# Editing a minibinder against a Bacteroidales ASCH domain protein

The target, an ASCH domain-containing protein from Bacteroidales: MKILYMPLKKEWYEMIERGEKPEEYREESPYWRRRLIECYGAFGWCDVRGFDGRLCGGCSVGPIFKHFDAVCFSYGYTRRRMMFECRRITMGQGRPEWGAPNHETFIIKLGKRI

The starting binder, 89 residues long: NLSSADGDDDLTREEFRKINKSAKKNAKILKKYEKRMKRDGRASKKEKKLLKKAKKAFKELARANFRGASLAKLQRLLNRLERLIKKFQ

Structure prediction before any mutation:
Amino acid sequence: MKILYMPLKKEWYEMIERGEKPEEYREESPYWRRRLIECYGAFGWCDVRGFDGRLCGGCSVGPIFKHFDAVCFSYGYTRRRMMFECRRITMGQGRPEWGAPNHETFIIKLGKRI
Amino acid sequence: NLSSADGDDDLTREEFRKINKSAKKNAKILKKYEKRMKRDGRASKKEKKLLKKAKKAFKELARANFRGASLAKLQRLLNRLERLIKKFQ
């Protein structure tokens, strides 16, 4: 079972727990690109000549997301956890009422609680 | 029976999984053909053009998936990619 682990601030954790927030957001950074996107550097299509995906930006080959069965959220620095199906990952504009920044970001869309 | 995602006609978890798996499979096939063509050193004009078309079709599918496209669109783009790849085989 492939699980994406993500810490959450109290406010967002509780909204997801109550079923009010159906998705979570992460910035398009080298860290999150490596966590979420399959690297096709072995193709040689990438401008980075076969390096891992952190430098390619994903756009030269057309990014394919990694597979995750679930997302496991942690409540701040505590051991409190909850798990949801990982339904879909996209790039797009989230909703500010759910904590999204005012720019495109990774969107991790949730399914049922596990 | 209320849902926080009322009216959401986005991809299901299984549909998204299948699209990604199929795209990854086809990308590996294109890699194999590109390596073979480079090793031969004398790929035909037809083979070079077909590979270019297939790589473009893959990028269109990947970009659409990345941007949250509908199942219908993703399936249409995947079918096009697969048809092009069959011409190598």
């Amino acid at each position: 079972m492939k699980i994406l682990y993500m810490p959450l601030k109290k406010e967002w954790y509780e909204m997801i727990e109550r079923g009010e927030k159906p998705e979570e957001y992460r910035e398009e950074s080298p860290y999150w690109r490596r966590r979420l996107i399959e690297c096709y550097g072995a193709f040689g299509w990438c401008d980075v000549r076969g390096f891992d995906g952190r430098l390619c930006g994903g756009c030269s080959v057309g990014p394919i997301f990694k597979h995750f069965d679930a997302v496991c959220f942690s409540y701040g620095y505590t051991r409190r956890r909850m798990m949801f199906e990982c339904r879909r990952i996209t790039m797009g504009q989230g909703r500010p009422e759910w904590g999204a920044p005012n720019h495109e970001t990774f969107i991790i869309k949730l399914g049922k609680r596990i | 029976n209320l849902s926080s995602a009322d009216g959401d006609d986005d991809l299901t978890r299984e549909e998204f999984r299948k699209i990604n798996k199929s795209a990854k499979k086809n990308a590996k096939i294109l890699k194999k053909y590109e390596k073979r063509m480079k090793r031969d050193g004398r790929a035909s004009k037809k083979e070079k053009k077909l590979l270019k078309k297939a790589k473009k079709a893959f990028k269109e599918l990947a970009r659409a998936n990345f941007r949250g496209a509908s199942l219908a669109k993703l399936q249409r783009l995947l079918n096009r990619l697969e048809r092009l790849i069959k011409k190598f085989q």

The site has a charged strand region around the target's Arg87, Arg88 and Lys109, and a more hydrophobic region including Tyr40, Trp45, Pro63, Ile64, Phe65 and Met91. The binder meets them with two helices and their flanking loops.

All structures and binding effects here are computed, and none of these binders has been made or tested. Each step edits the working design, the best one so far.

## A69R

How does A69R rate as a change to binding? Very harmful, most likely. This loop residue keeps its backbone hydrogen bond to the target's Arg88, but the binder shifts, and its Asp8 and Asp10 lose their salt bridges. A long, positive side chain beside the target's arginine may force that move. Ala69 stays.

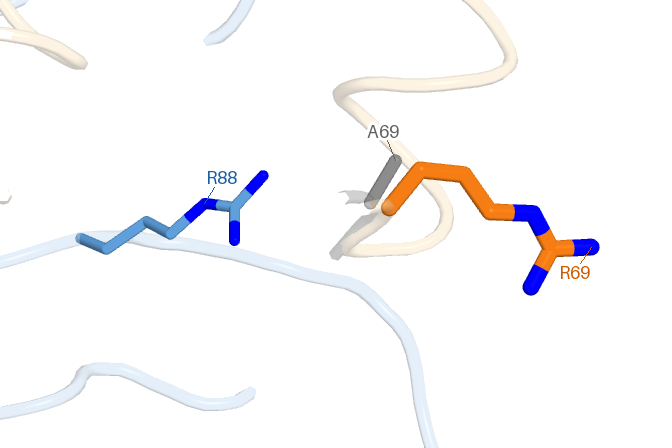
A69R beside the target's Arg88, with the old side chain gray, the new one orange and target residues blue. Only one of the repeated predictions is pictured each time, with dashes for its possible hydrogen bonds; a bond that most other predictions lack is treated as absent in the text.

## F16E

Is F16E affinity-enhancing, affinity-reducing or neutral? Strongly affinity-reducing, by prediction. Phe16, in the binder's first helix, rests against the target's Phe65, Arg88 and Ile89. With glutamate there is no reliable bound arrangement, perhaps because a charge is costly to bury in this partly hydrophobic spot. The edit is dropped.

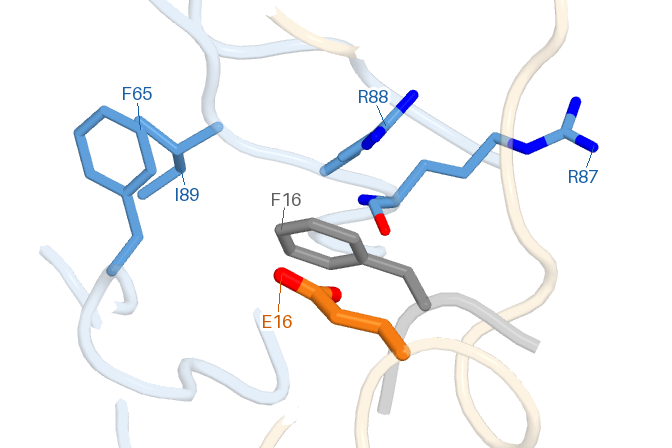
F16E with the target's Phe65, Arg87, Arg88 and Ile89.

## R63W

Does R63W give a stronger binder, a weaker one or no change? A stronger binder is predicted. Arg63, in the second helix, has no lasting partner, whereas tryptophan lies against the target's Cys56, Gly57, Gly62 and Pro63. Glycines leave the backbone exposed, which probably suits a broad, flat ring. The binder's Arg17 loses a salt bridge, but R63W joins the working design.

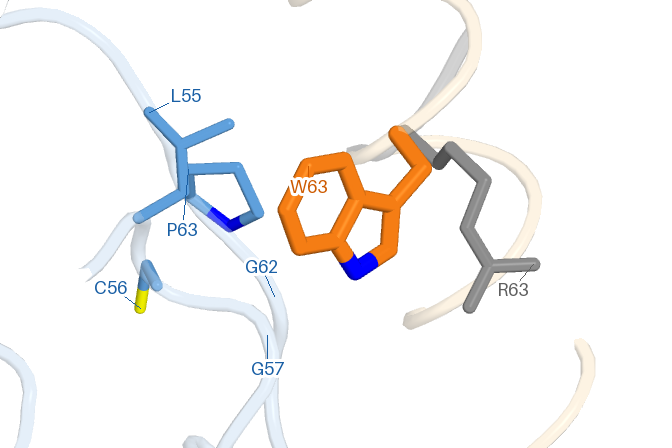
R63W with the target's Cys56, Gly57, Gly62 and Pro63.

## D10Q and R13N

How do D10Q and R13N rate together? Very harmful to predicted binding. The binder's loop residue Asp10 forms salt bridges with the target's Arg88 and Lys109, while uncharged glutamine holds no stable contact. In the first helix, Asn13 trades arginine's packing for hydrogen bonds to the target's backbone at Phe68 and Cys86. The lost salt bridges are a plausible cause, but this step cannot separate the edits. Neither is kept.

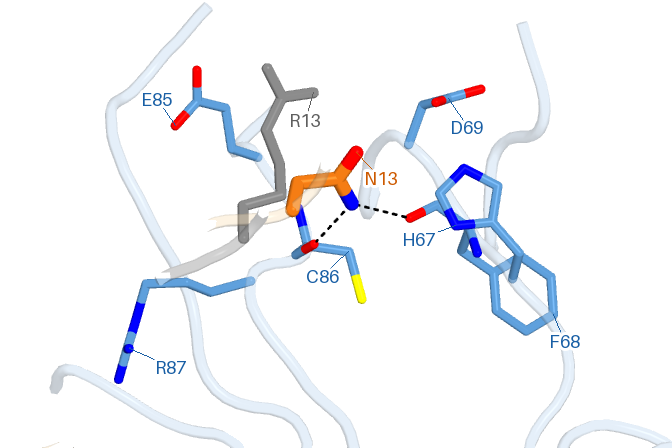
R13N with the target's Phe68, Glu85, Cys86 and Arg87.

## L11P

Does L11P enhance affinity, reduce it or leave it alone? It is expected to reduce it. The binder's Leu11 leans on the target's Arg88 and hydrogen-bonds through its backbone to Arg87. Proline does neither, and neighboring Asp10 switches its salt bridge from the target's Arg88 to Arg87. Leucine seems to help position this loop, and it stays.

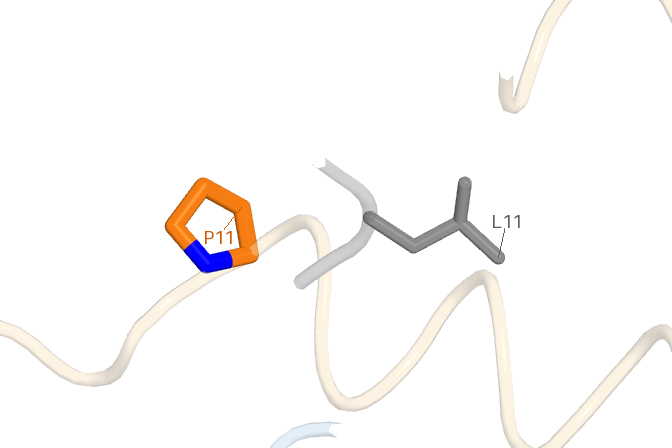
L11P, with the old binder laid onto the new pose and no target residue near enough to draw.

## K31G and E34R

Where do K31G and E34R belong: stronger, weaker or unchanged? Stronger, as modelled. In the first helix, Lys31 only grazes the target and Glu34 has no regular partner. Gly31 also makes little contact, but Arg34 lies against the target's Trp45, hydrogen-bonds to the backbone of Gly44 and Trp45, and forms a salt bridge with Asp47. The charge reversal may suit that aspartate while glycine makes room, though neither edit is tested alone. Both are carried forward.

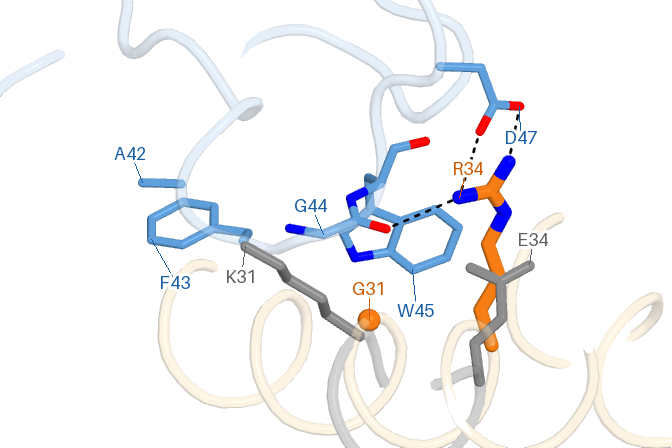
K31G and E34R with the target's Phe43, Gly44, Trp45 and Asp47.

## A23Q

What does A23Q do for binding? It is predicted to be beneficial. Ala23, in the first helix, touches the target's Ile64. Glutamine keeps that contact and adds hydrogen bonds to the target's Tyr40 and the backbone of Pro63. Its amide appears to satisfy polar groups that alanine cannot reach. The working design takes on A23Q.

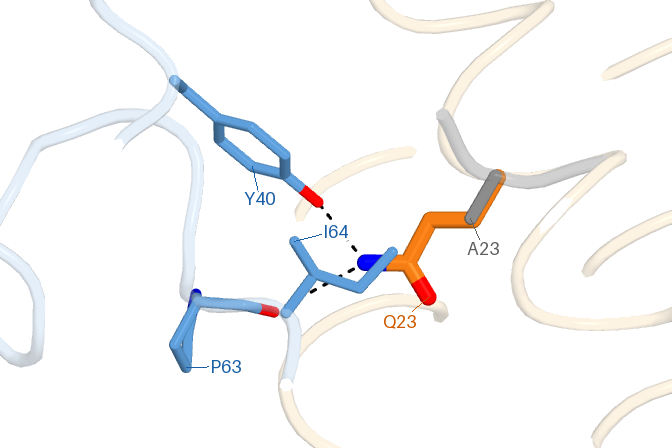
A23Q with the target's Tyr40, Pro63 and Ile64.

## D10E

How should D10E be classified for affinity? As sharply reducing it, by prediction. Glutamate keeps the negative charge, yet loses the salt bridges that the binder's Asp10 makes with the target's Arg88 and Lys109. The extra methylene probably misplaces the carboxylate, suggesting that length matters here as well as charge. Asp10 stays.

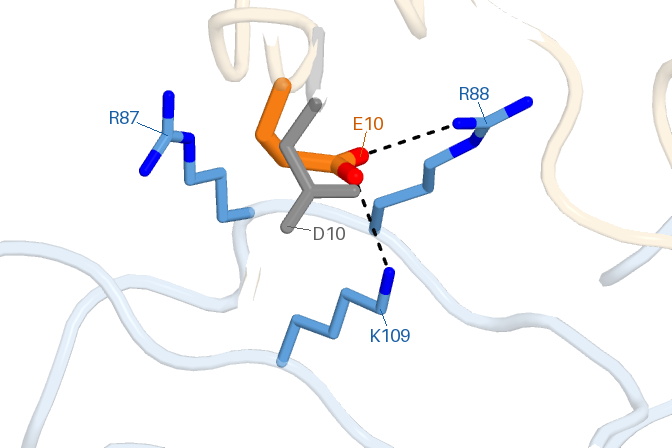
D10E with the target's Arg87, Arg88 and Lys109.

## R13A and N65V

Is the binder stronger, weaker or unchanged with R13A and N65V? About unchanged in computed binding. Ala13 gives up salt bridges to the target's Asp69 and Glu85. Val65, in the binder's second helix, loses a backbone hydrogen bond to the target's Arg88 and only brushes the surface. New contacts, including a hydrogen bond from the binder's Asn20, may compensate. Neither edit is adopted.

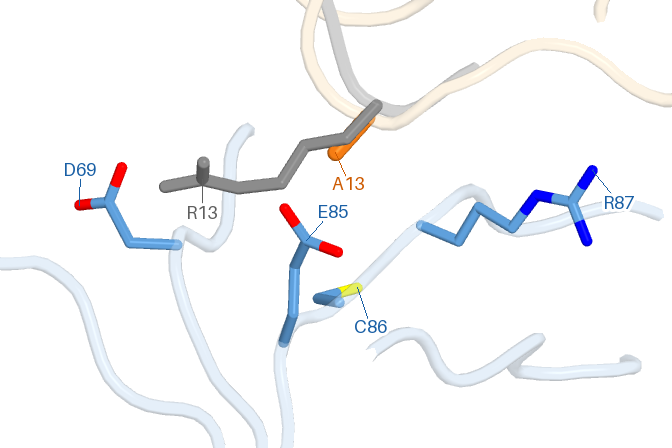
R13A with the target's Asp69, Glu85, Cys86 and Arg87.

## R13H

How does R13H rate? Neutral for binding, most likely. Histidine replaces the salt bridges to the target's Asp69 and Glu85 with packing, and hydrogen-bonds to the backbone of Cys86. Together with the previous step, this suggests that binder position 13 does not need a positive charge. The working design keeps Arg13.

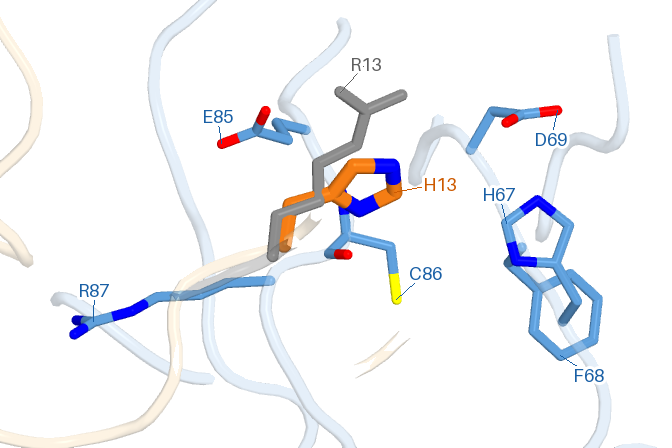
R13H with the target's Asp69, Glu85 and Cys86.

## Q23Y

Is Q23Y affinity-enhancing, affinity-reducing or neutral? Predicted affinity falls steeply. Tyrosine sits against the target's Tyr40 and Ile64, but lacks glutamine's hydrogen bonds to Tyr40 and the Pro63 backbone. The binder's Lys24 and Phe58 also lose packing. A rigid ring is probably too bulky for this space, so Gln23 remains.

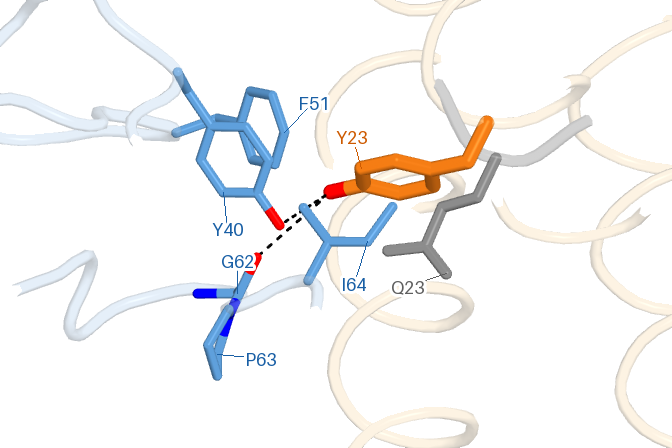
Q23Y with the target's Tyr40, Pro63 and Ile64.

## L2I

Does L2I make the binder stronger, weaker or no different? Little change is expected. Leu2, near the binder's N-terminus, has no persistent contact, and isoleucine merely skims the target's Glu20. The position seems too peripheral to matter much, and the edit is set aside.

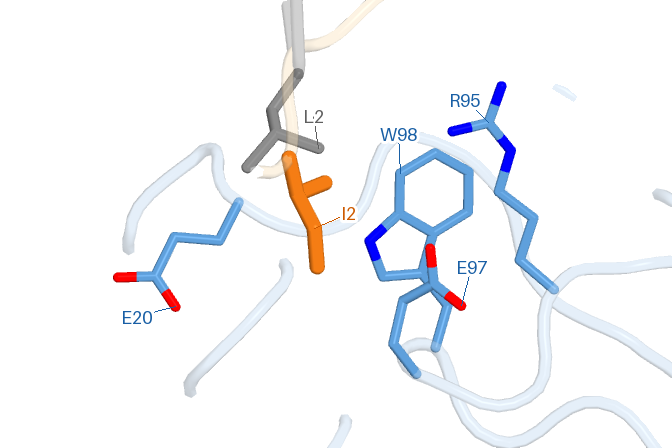
L2I with the target's Glu20, Arg95, Glu97 and Trp98.

## F58L and F66M

How do F58L and F66M rate as a pair? Roughly neutral for predicted binding. Both lie in the second helix. Leu58 still touches the target's Val61 but no longer reaches Tyr40. Met66 reproduces phenylalanine's packing against the target's Ile37, Pro63, Phe65 and Met91, along with the backbone hydrogen bond to Met91. Other hydrophobic side chains apparently serve here, but with no gain, neither edit is kept.

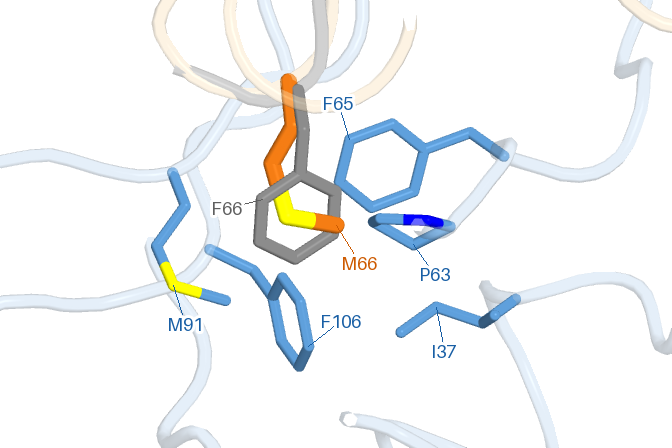
F66M with the target's Ile37, Pro63, Phe65 and Met91.

## F16I

Which affinity class fits F16I? Affinity-reducing, as modelled. Both side chains touch the target's Arg88, but with isoleucine the binder's Asp10 loses its salt bridges to the target's Arg88 and Lys109. The flat ring may hold that arginine in place better than a branched side chain does. Phe16 stays.

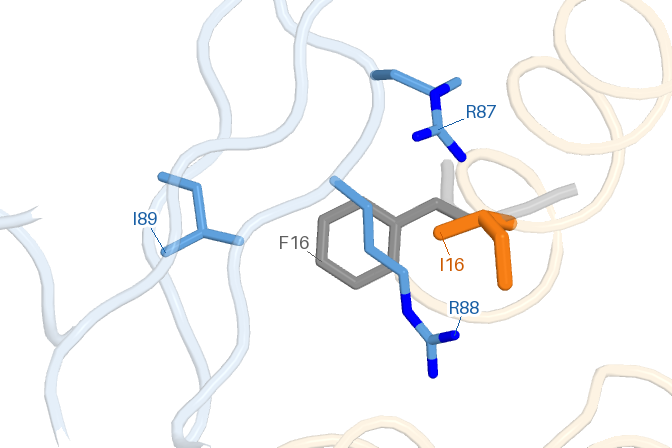
F16I with the target's Arg87, Arg88 and Ile89.

## L2I and L11V

Stronger, weaker or no change with L2I and L11V? A weaker binder is predicted. Ile2 makes no lasting contact. Val11 retains leucine's contacts with the target's Arg87 and Arg88, yet the binder's Asp10 again loses its salt bridges. Since L2I alone is about neutral, L11V is the likelier cause, perhaps because branching near the backbone reshapes the loop. Both are dropped.

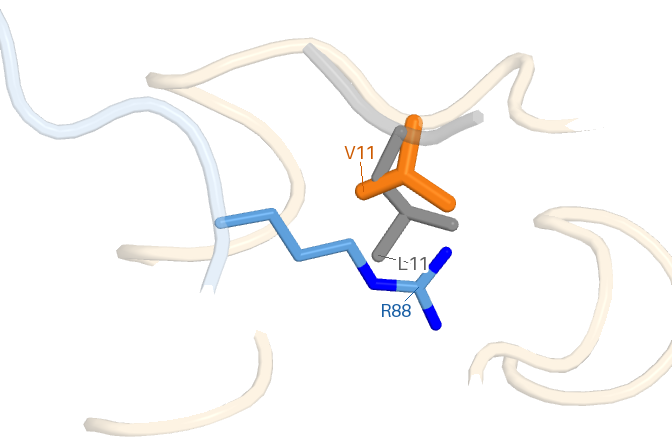
L11V with the target's Arg88.

## F66Y

What rating does F66Y earn? Neutral for binding, most likely. Tyrosine preserves most of the hydrophobic packing and the backbone bond to the target's Met91, while its hydroxyl reaches the target's Glu28. The binder's Gln23 loses its hydrogen bonds, which may offset that gain. Phe66 is retained.

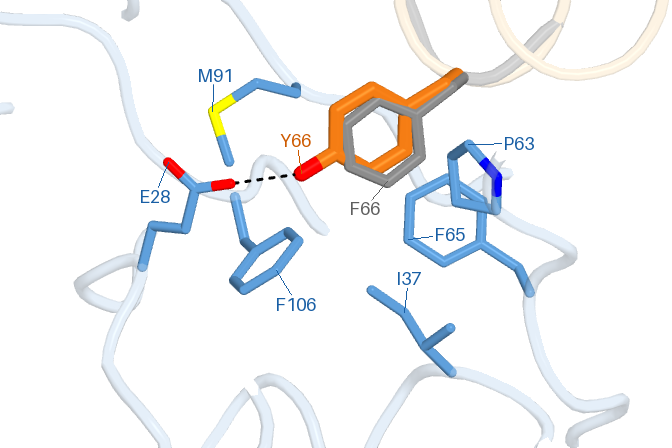
F66Y with the target's Glu28, Pro63, Phe65, Met91 and Phe106.

## N65F

Does N65F enhance affinity, reduce it or neither? It greatly reduces computed affinity. The binder's Asn65 hydrogen-bonds through its backbone to the target's Arg88. With phenylalanine, the binder cannot be placed with confidence, so there are no new contacts to interpret. Valine is tolerated alongside R13A, which points to bulk as a possible problem. The edit is discarded.

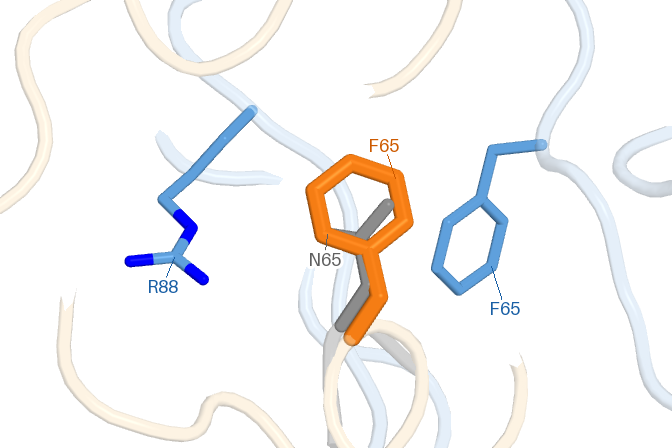
The binder's N65F with the target's Phe65 and Arg88.

## F66R

Does F66R sort as stronger, weaker or unchanged? Weaker, by prediction. Arginine gains a salt bridge to the target's Glu28 and keeps most packing, though not with Ile37. Elsewhere, the binder's Gln23 loses its hydrogen bond to the target's Tyr40. This hydrophobic patch accepts phenylalanine, methionine and tyrosine, so burying a charge probably costs more than the salt bridge returns. Phe66 stays.

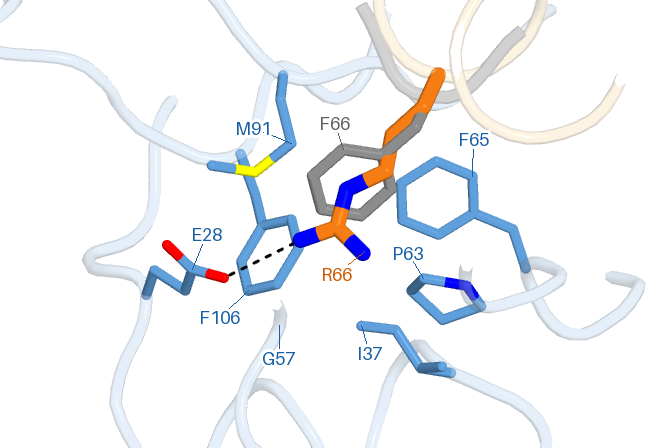
F66R with the target's Glu28, Ile37, Pro63, Phe65 and Met91.

## The final design and what the target wants

The best design overall carries A23Q, K31G, E34R and R63W, and is predicted to bind far better than the start, with a confidently modelled interface.

Its sequence: NLSSADGDDDLTREEFRKINKSQKKNAKILGKYRKRMKRDGRASKKEKKLLKKAKKAFKELAWANFRGASLAKLQRLLNRLERLIKKFQ

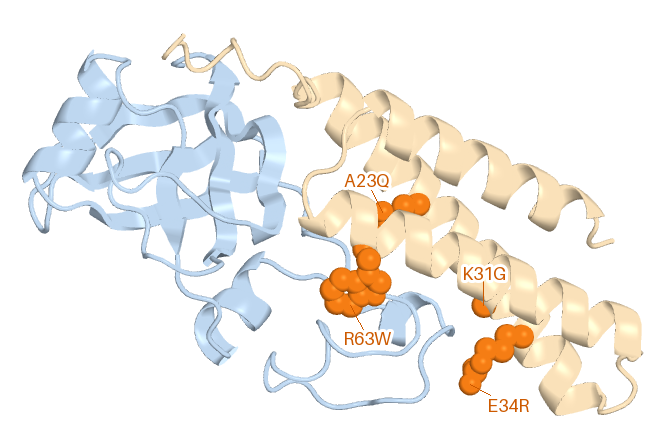
The whole final complex, with the target pale blue, the binder pale orange and side chains that differ from the start as orange spheres.

At the target's Arg88 and Lys109, the predictions favor a short acidic side chain, the binder's Asp10, supported by Leu11, aromatic Phe16 and small Ala69. Even conservative edits at positions 10, 11 and 16 can disrupt these salt bridges.

Along the target's loops, they favor a broad ring at binder position 63, a slender hydrogen-bonding side chain at 23, and Gly31 paired with Arg34 near the target's Trp45 and Asp47. Binder position 66 suits a large, uncharged, mostly hydrophobic residue, while positions 2, 13 and 58 tolerate some change.

The predictions argue against a negative charge at binder position 16, arginine at 66 or 69, bulky rings at 23 or 65, and edits that reshape the loop carrying Asp10.